Student: How does a small helical binder grip a site where greasy and aromatic side chains lie among lysines and an arginine, mostly on strands? The target is a DUF4840 domain-containing protein from Phocaeicola sartorii.

Target sequence: MKSYIGRMMLICLFSIVWGGCSKEDDFELPSFAQAVGKYEGNYVAYKNGDVINEGEAAVTADLTSEEARPIALQSFGLCVETQIIDFNLNCRINQDENGYSWREEKVATIPGVIGFYEYKSVISGKLDGRTLSFVWNRIISNANSSSAVRVVFNGKKVEHEYTLSGLFISY

Starting minibinder, 75 residues: NVKGLSRREKLQALVRNVAAWLRENGIDPGAGYTYADLDRPELITEDEMVRVLVAAFDLDNESAGRDSLEFALAQ

Predicted starting complex, target first:
Amino acid sequence: MKSYIGRMMLICLFSIVWGGCSKEDDFELPSFAQAVGKYEGNYVAYKNGDVINEGEAAVTADLTSEEARPIALQSFGLCVETQIIDFNLNCRINQDENGYSWREEKVATIPGVIGFYEYKSVISGKLDGRTLSFVWNRIISNANSSSAVRVVFNGKKVEHEYTLSGLFISY
Amino acid sequence: NVKGLSRREKLQALVRNVAAWLRENGIDPGAGYTYADLDRPELITEDEMVRVLVAAFDLDNESAGRDSLEFALAQ
């Protein structure tokens, strides 16, 4: 398997240099580094509108070498009934004055015992370097019935604690 | 809804239908299975059929695949 990392690193380096050189006067390149970190919080999972689980979870945000999807989000601790439902996604990022937003979707048509059914998954959220939230909707349906799972997460960035002369602790 | 089929019979039908779909679209079954393996689902366990189907659905994650399988079996 050819190393995808090498190509992505080259593309990212070239894009960064190119953007900096050609757009210096208008250069307000979003700092995705400010979004990097671990966000701890709580989630609620719904199945067909009913709460079926809730608890603590975390999402980490990391930089990728993929220009089109610059932030990787990985969850830990999400569960629906008895199954871990954690995700790992490289995300397209939109920036506005309040932070970053993201949305990823997957649509598939799957053979059943008889006929076919549709799968649609949409996860969307926000991060601003201090908080991260998302709503994840998964719908499986055919002409006669459907089943839906929704997960809502809200988290806050974990900060370092320092101990030194003049000790202080920050949030 | 399929009439009177047991869970195992539904799983076998799903494996055959998915194998046919994979073959028609030129997609390898994955997970070390061949089309020939999937043509004889009576020779594999229910747990093996579940794993094959979840992998073949290739959805967001294993949980989504299992939810999709549960939906298909409930028809």

Tutor: It has to cover nonpolar surface while leaving polar groups with partners or water. All structures and outcomes here are predictions from modeled interfaces, with nothing measured.

Student: The binder's loop residue D60 hydrogen-bonds to target Y119 and S121. What does D60S do?

Tutor: It ranks worse. S60 makes only a backbone hydrogen bond to target K106, and the binder's L59 loses its packing. Serine may be too short to hold the loop as aspartate does.

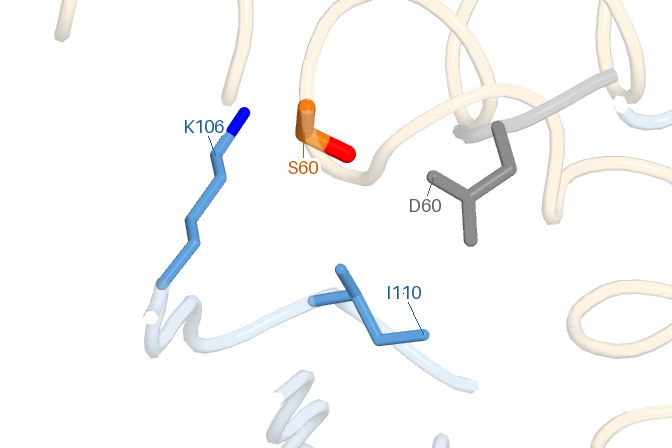
D60S near target K106 and I110, with the old binder overlaid on the new pose, the old side chain gray, the new one orange and target residues blue. The close-ups each come from a single predicted structure, whose polar contacts are dashed; the discussion ignores those that don't recur across predictions.

Student: L59 rests against target I110 and Y119. What about L59N?

Tutor: That change is predicted to be deleterious. N59 turns to target K106, and the binder's D60 lets go of target Y119. A polar amide probably substitutes poorly for leucine on this nonpolar patch.

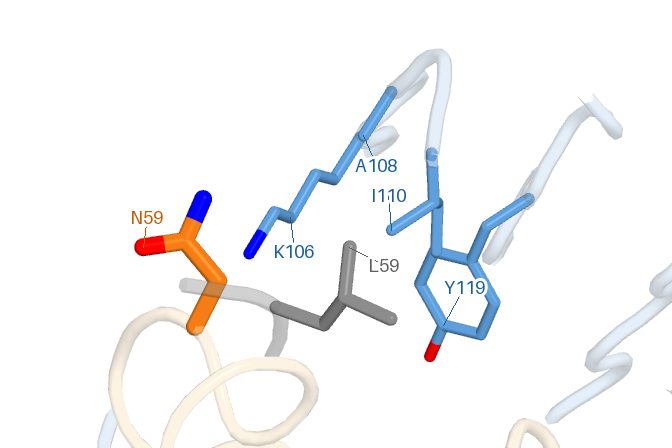
L59N with target K106, A108, I110 and Y119.

Student: E70, in the binder's fourth helix, has no lasting contact with the target. How does E70Y fare?

Tutor: It ranks below the parent sequence. The tyrosine merely grazes target Q83, while binder residues L59 and Q75 each lose a contact. The ring seems to find little surface to cover.

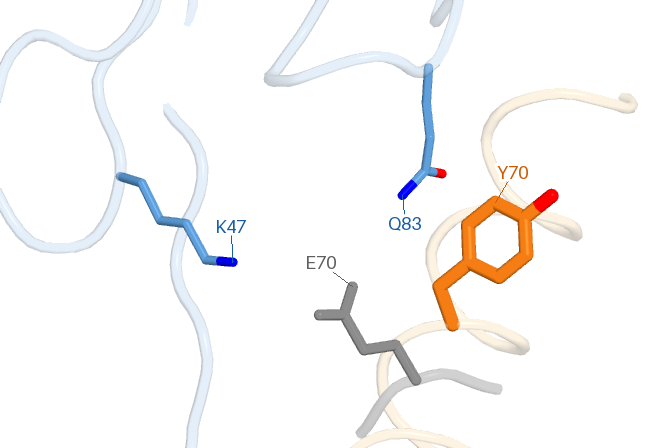
E70Y with target K47 and Q83.

Student: In the binder, loop residue N61 hydrogen-bonds to the backbone of target I85 and D86, while helical S63 bonds to target Q83 and touches I85. What happens with N61W/S63L?

Tutor: The candidate ranks far worse. W61 lies against target K106 and A108, and L63 against target F87, L89, S121 and W136. The original hydrogen bonds vanish, as does the binder's L59 packing. The added bulk may displace the loop, though neither change can be blamed alone.

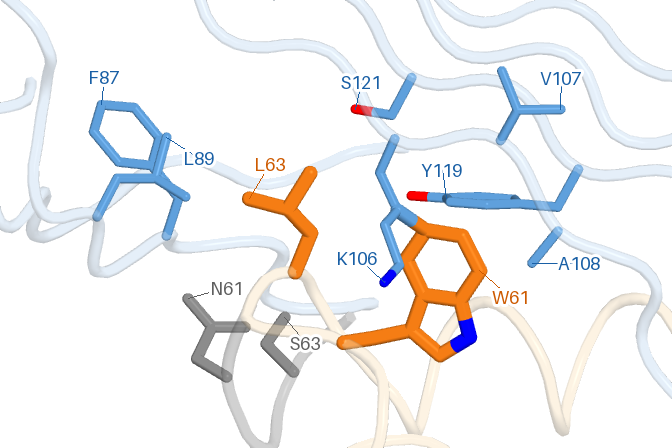
N61W/S63L near target F87, L89, K106 and A108, with the old binder overlaid on the new pose.

Student: The binder's terminal Q75 hydrogen-bonds to target N142. And Q75T?

Tutor: This ranks worse. T75 bonds to target Y117 instead, perhaps because the shorter side chain cannot reach the old partner.

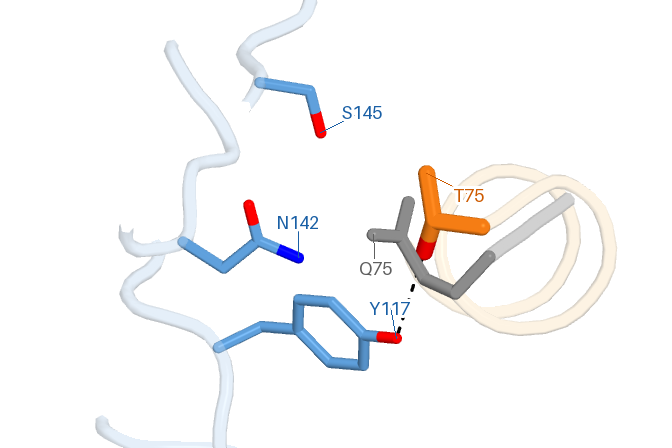
Q75T with target Y117, N142 and S145.

Student: S68 and A72, in the fourth helix, both touch target Y117, and S68 adds a backbone hydrogen bond. What of S68T/A72P?

Tutor: The pair is predicted to be deleterious. T68 meets target Y119 and I140 and bonds to R138, while P72 touches target Y117 and I140. Binder residues N61 and Q75 each lose a hydrogen bond. Proline may distort the helix, but its effect is not isolated.

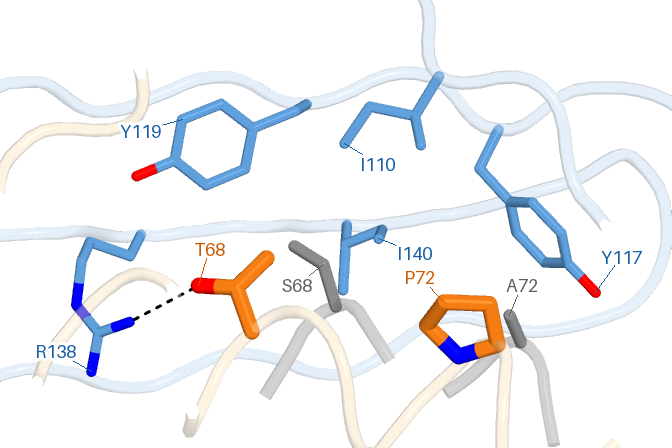
S68T/A72P with target Y117, Y119, R138 and I140.

Student: K10, in the first helix, just brushes target V113, and D60 has its bonds to target Y119 and S121. How does K10L/D60N compare?

Tutor: It ranks worse. L10 settles against target V113, but N60 makes only a backbone bond to target K106, and the binder's E62 takes over the former partners. Together with D60S, this suggests that the spot prefers a carboxylate, although L10 could contribute to the result.

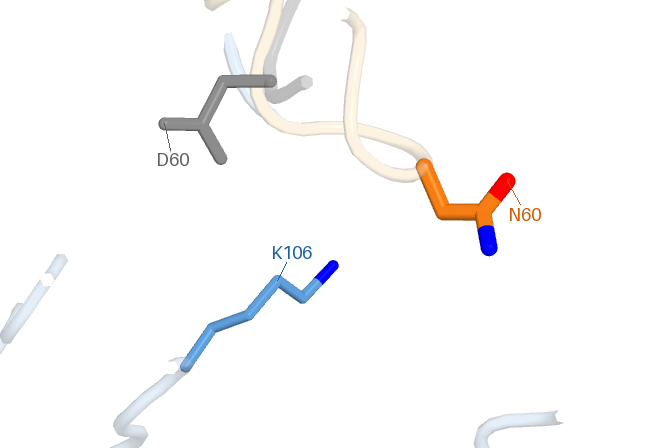
D60N near target K106, with the old binder overlaid on the new pose.

Student: Returning to L59, against target I110 and Y119, what does L59W give?

Tutor: A candidate that ranks worse. Tryptophan keeps both partners and adds target A108, yet the binder's W21 and D60 each lose a packing contact. The larger ring may disturb the fit of its surroundings.

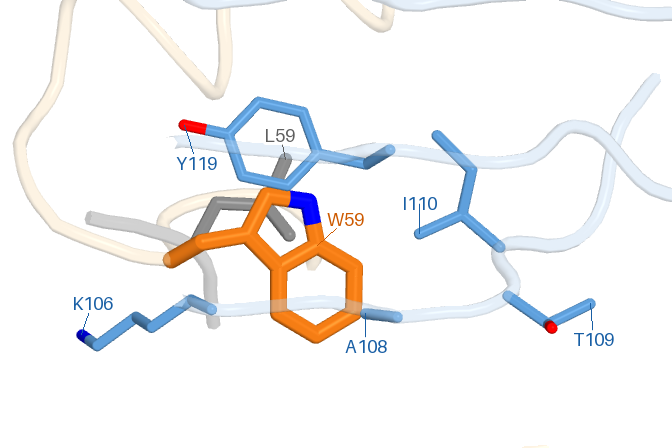
L59W with target A108, I110 and Y119.

Student: N61 bonds to the target backbone at I85 and D86, and the binder's A72 touches target Y117. What about N61M/A72D?

Tutor: It is predicted to be strongly deleterious. The binder shifts, with M61 hardly reaching target K106 and D72 bonding to target Y117 and the V113 backbone. Binder residues D58 and L59 lose their contacts. Removing a polar anchor and putting charge beside nonpolar surface could both contribute.

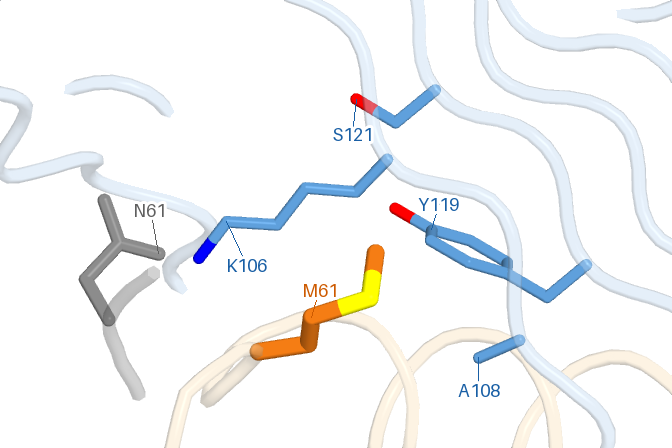
N61M near target K106, A108, Y119 and S121, with the old binder overlaid on the new pose.

Student: F57, in the third helix, touches target I110, and the binder's S68 contacts target Y117. How does F57Y/S68V do?

Tutor: It ranks far better and becomes the parent sequence. Y57 spans target A108, I110 and P111, and V68 nestles among target I110, Y119 and I140. The binder's D58 also gains a salt bridge to target K106. Fuller coverage of nonpolar surface is a plausible reason, though this candidate alone cannot divide the credit.

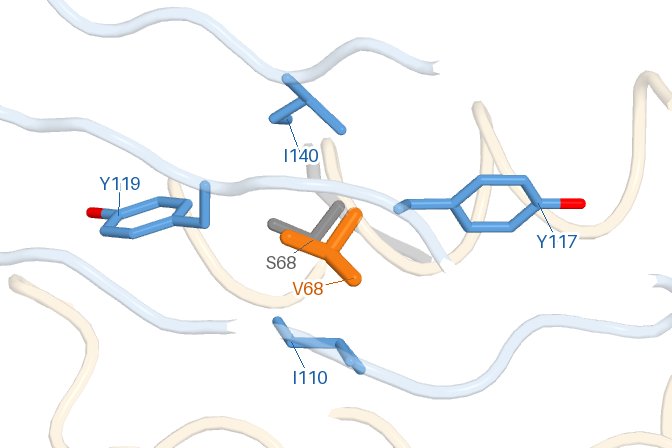
S68V with target I110, Y117, Y119 and I140.

Student: W21, in the first helix, lies on target P111 and F116, while loop residue D58 holds target K106 by that bridge and a backbone bond. What about W21Y/D58N?

Tutor: The pair is predicted to be neutral, so the parent sequence stays. Y21 covers the same residues, and N58 retains the backbone bond. The binder's D60 now bridges to target K106, which may make up for the lost charge pair.

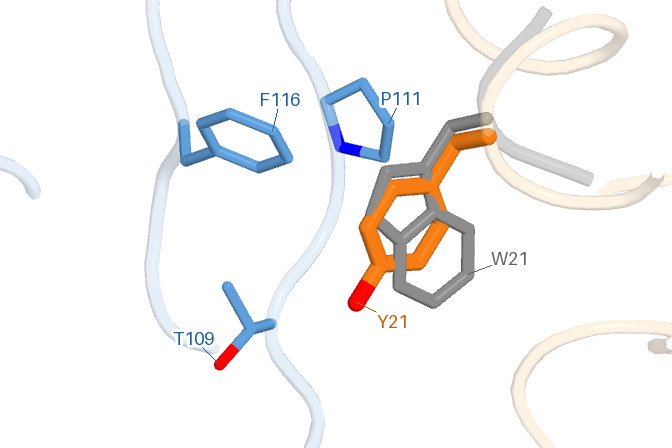
W21Y with target T109, P111 and F116.

Student: G4, in a binder loop, makes no persistent contact, and Y57 covers target A108, I110 and P111. What does G4D/Y57P do?

Tutor: It ranks worse. D4 finds no steady partner, P57 keeps only target I110, and the binder's V68 loses target Y119. Losing the ring and putting proline in a helix seem the likelier causes, but D4 cannot be excluded.

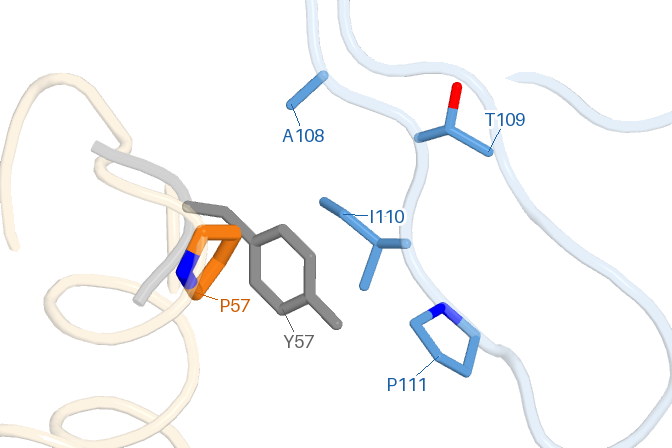
Y57P with target A108, T109, I110 and P111.

Student: D58 pairs with target K106, and A64, in the fourth helix, sits against target Y119 and R138. And D58W/A64E?

Tutor: That candidate ranks far worse. W58 keeps the backbone bond and touches target R7, but has no salt bridge. E64 retains its packing and bonds to target Y119, while the binder's D60 loses its bonds to that tyrosine. Glutamate may compete with the loop, or tryptophan may crowd it.

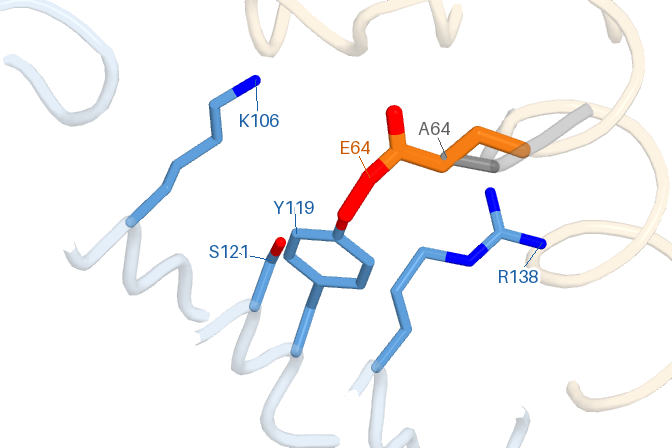
A64E with target K106, Y119, S121 and R138.

Student: In this parent sequence, N61 bonds to the backbone of target I85. What happens with N61D?

Tutor: The change is predicted to be beneficial and is carried forward. D61 rests on target I85 and forms a salt bridge with target R138, while the binder's D60 gains one with target K106. Binder residues S63 and A64 give up their contacts with the arginine. Aspartate probably helps by supplying a complementary charge at almost unchanged size.

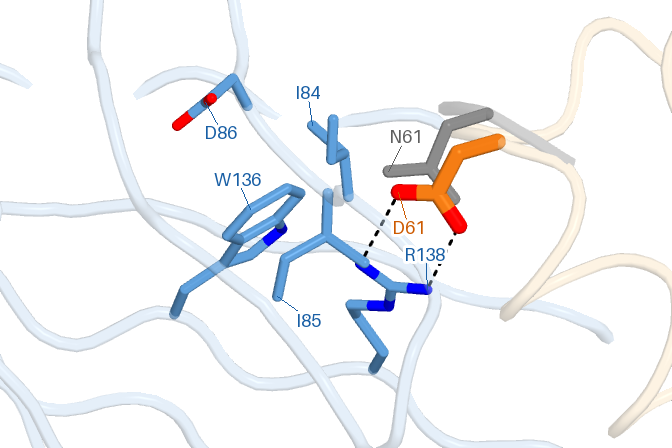
N61D with target I85, D86, W136 and R138.

Student: Y57 still spans target A108, I110 and P111. What does the reversion Y57F show?

Tutor: It ranks about the same, and tyrosine stays. Phenylalanine covers target T109, I110 and P111, so the hydroxyl appears dispensable. That points to S68V as the main source of the earlier gain, with the caveat that N61D is now present too.

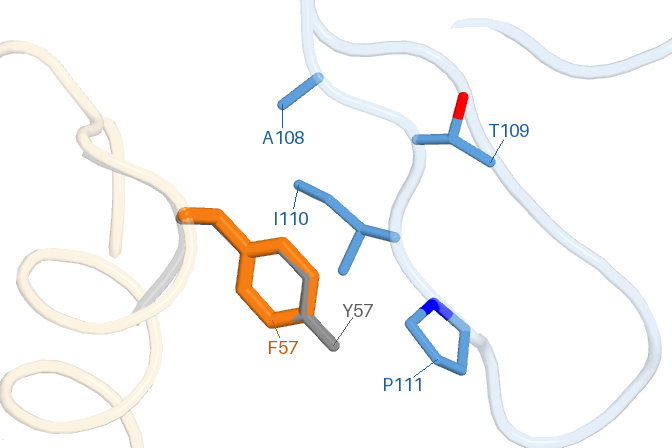
Y57F with target A108, T109, I110 and P111.

Student: The binder's K10 only skims target V113. How does K10E fare?

Tutor: It is predicted to be neutral and is not kept. E10 makes the same glancing contact, though the binder's V2 loses its hold on target V113. Charge seems to matter little at this edge.

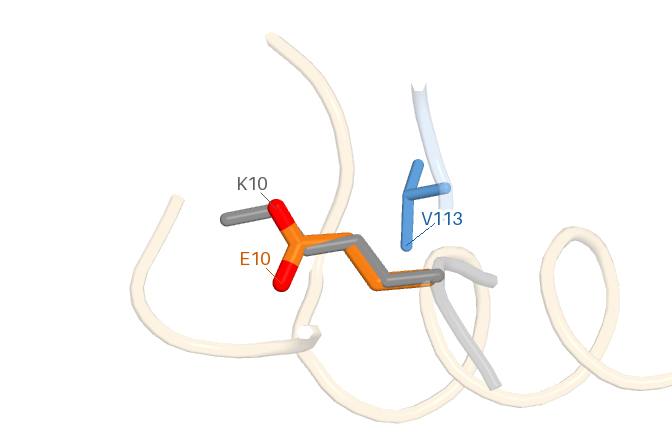
K10E with target V113.

Student: L14, also in the first helix, lies against target G112. What about L14K?

Tutor: It ranks far worse. K14 scarcely reaches target G112 and Y117. The binder's V2 comes away from target V113 and I114, and its N17 loses a bond to the target backbone. Leucine probably seats this helix against the target loop in a way that a charged side chain cannot.

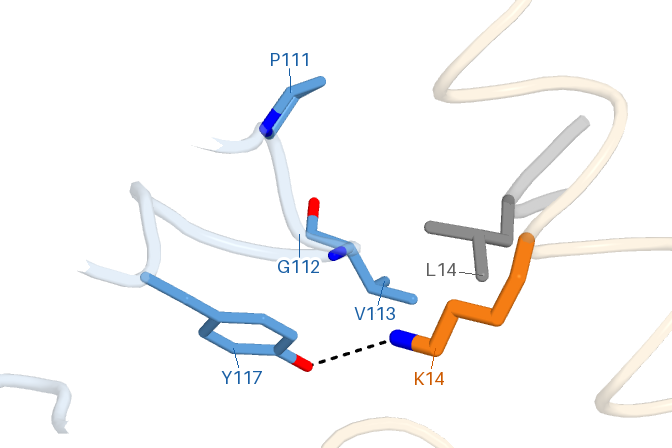
L14K with target P111, G112, V113 and Y117.

Student: The binder's D58 holds target K106, and its L59 touches target Y119. What does D58E/L59Y do?

Tutor: The pair is predicted to be strongly deleterious. E58 keeps the backbone bond without the salt bridge. Y59 contacts target I110 and Y119, but the binder's Y57 loses target A108 and P111. As with L59W, extra bulk may upset nearby packing, though the longer acid could also be responsible.

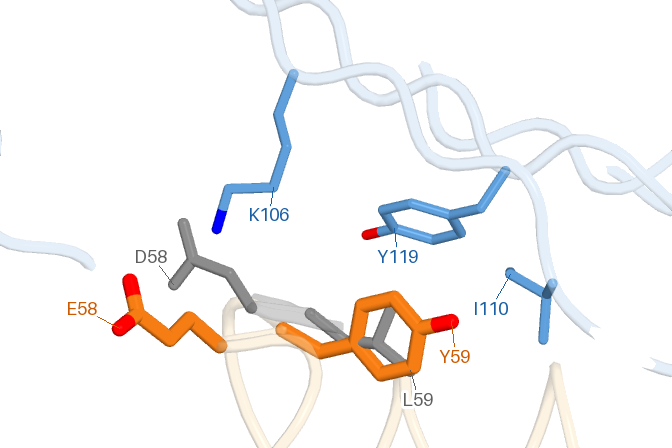
D58E/L59Y with target K106, I110 and Y119.

Student: Which design ranks best overall?

Tutor: The one carrying F57Y/N61D/S68V. It ranks far better than the start, and its interface is predicted with confidence.

Final sequence: NVKGLSRREKLQALVRNVAAWLRENGIDPGAGYTYADLDRPELITEDEMVRVLVAAYDLDDESAGRDVLEFALAQ

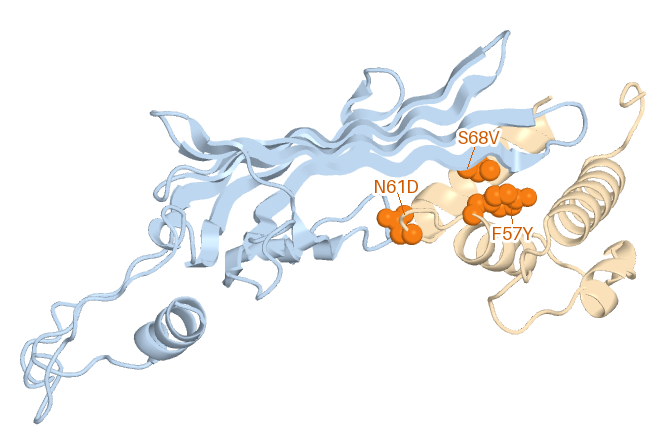
The whole final complex, with the target pale blue, the binder pale orange and side chains that differ from the start as orange spheres.

Student: What does this target want from a binder?

Tutor: The predictions favor closely fitted nonpolar packing beside a loop of short acids. On the binder, that means valine at 68 against target I110 and I140, tyrosine or phenylalanine at 57 over target I110 and P111, and leucines at 14 and 59. An aromatic residue at 21 covers target P111 and F116. The binder's F71 lies across target Y117, I140 and their neighbors, although no candidate tests its importance.

In the binder's loop, the predictions favor aspartate at 60 for target K106, Y119 and S121, and at 61 for target R138. Position 58 appears to accept aspartate or asparagine. At the tail, glutamine at 75 reaches target N142.

They disfavor lysine at 14, asparagine or tryptophan at 59, serine at 60, tyrosine at 70 and threonine at 75. Larger residues at 58, 61, 63 and 64, prolines in the contacting helices and aspartate at 72 also look best avoided, though that evidence comes only from paired changes. A new contact is worth judging alongside the contacts it displaces.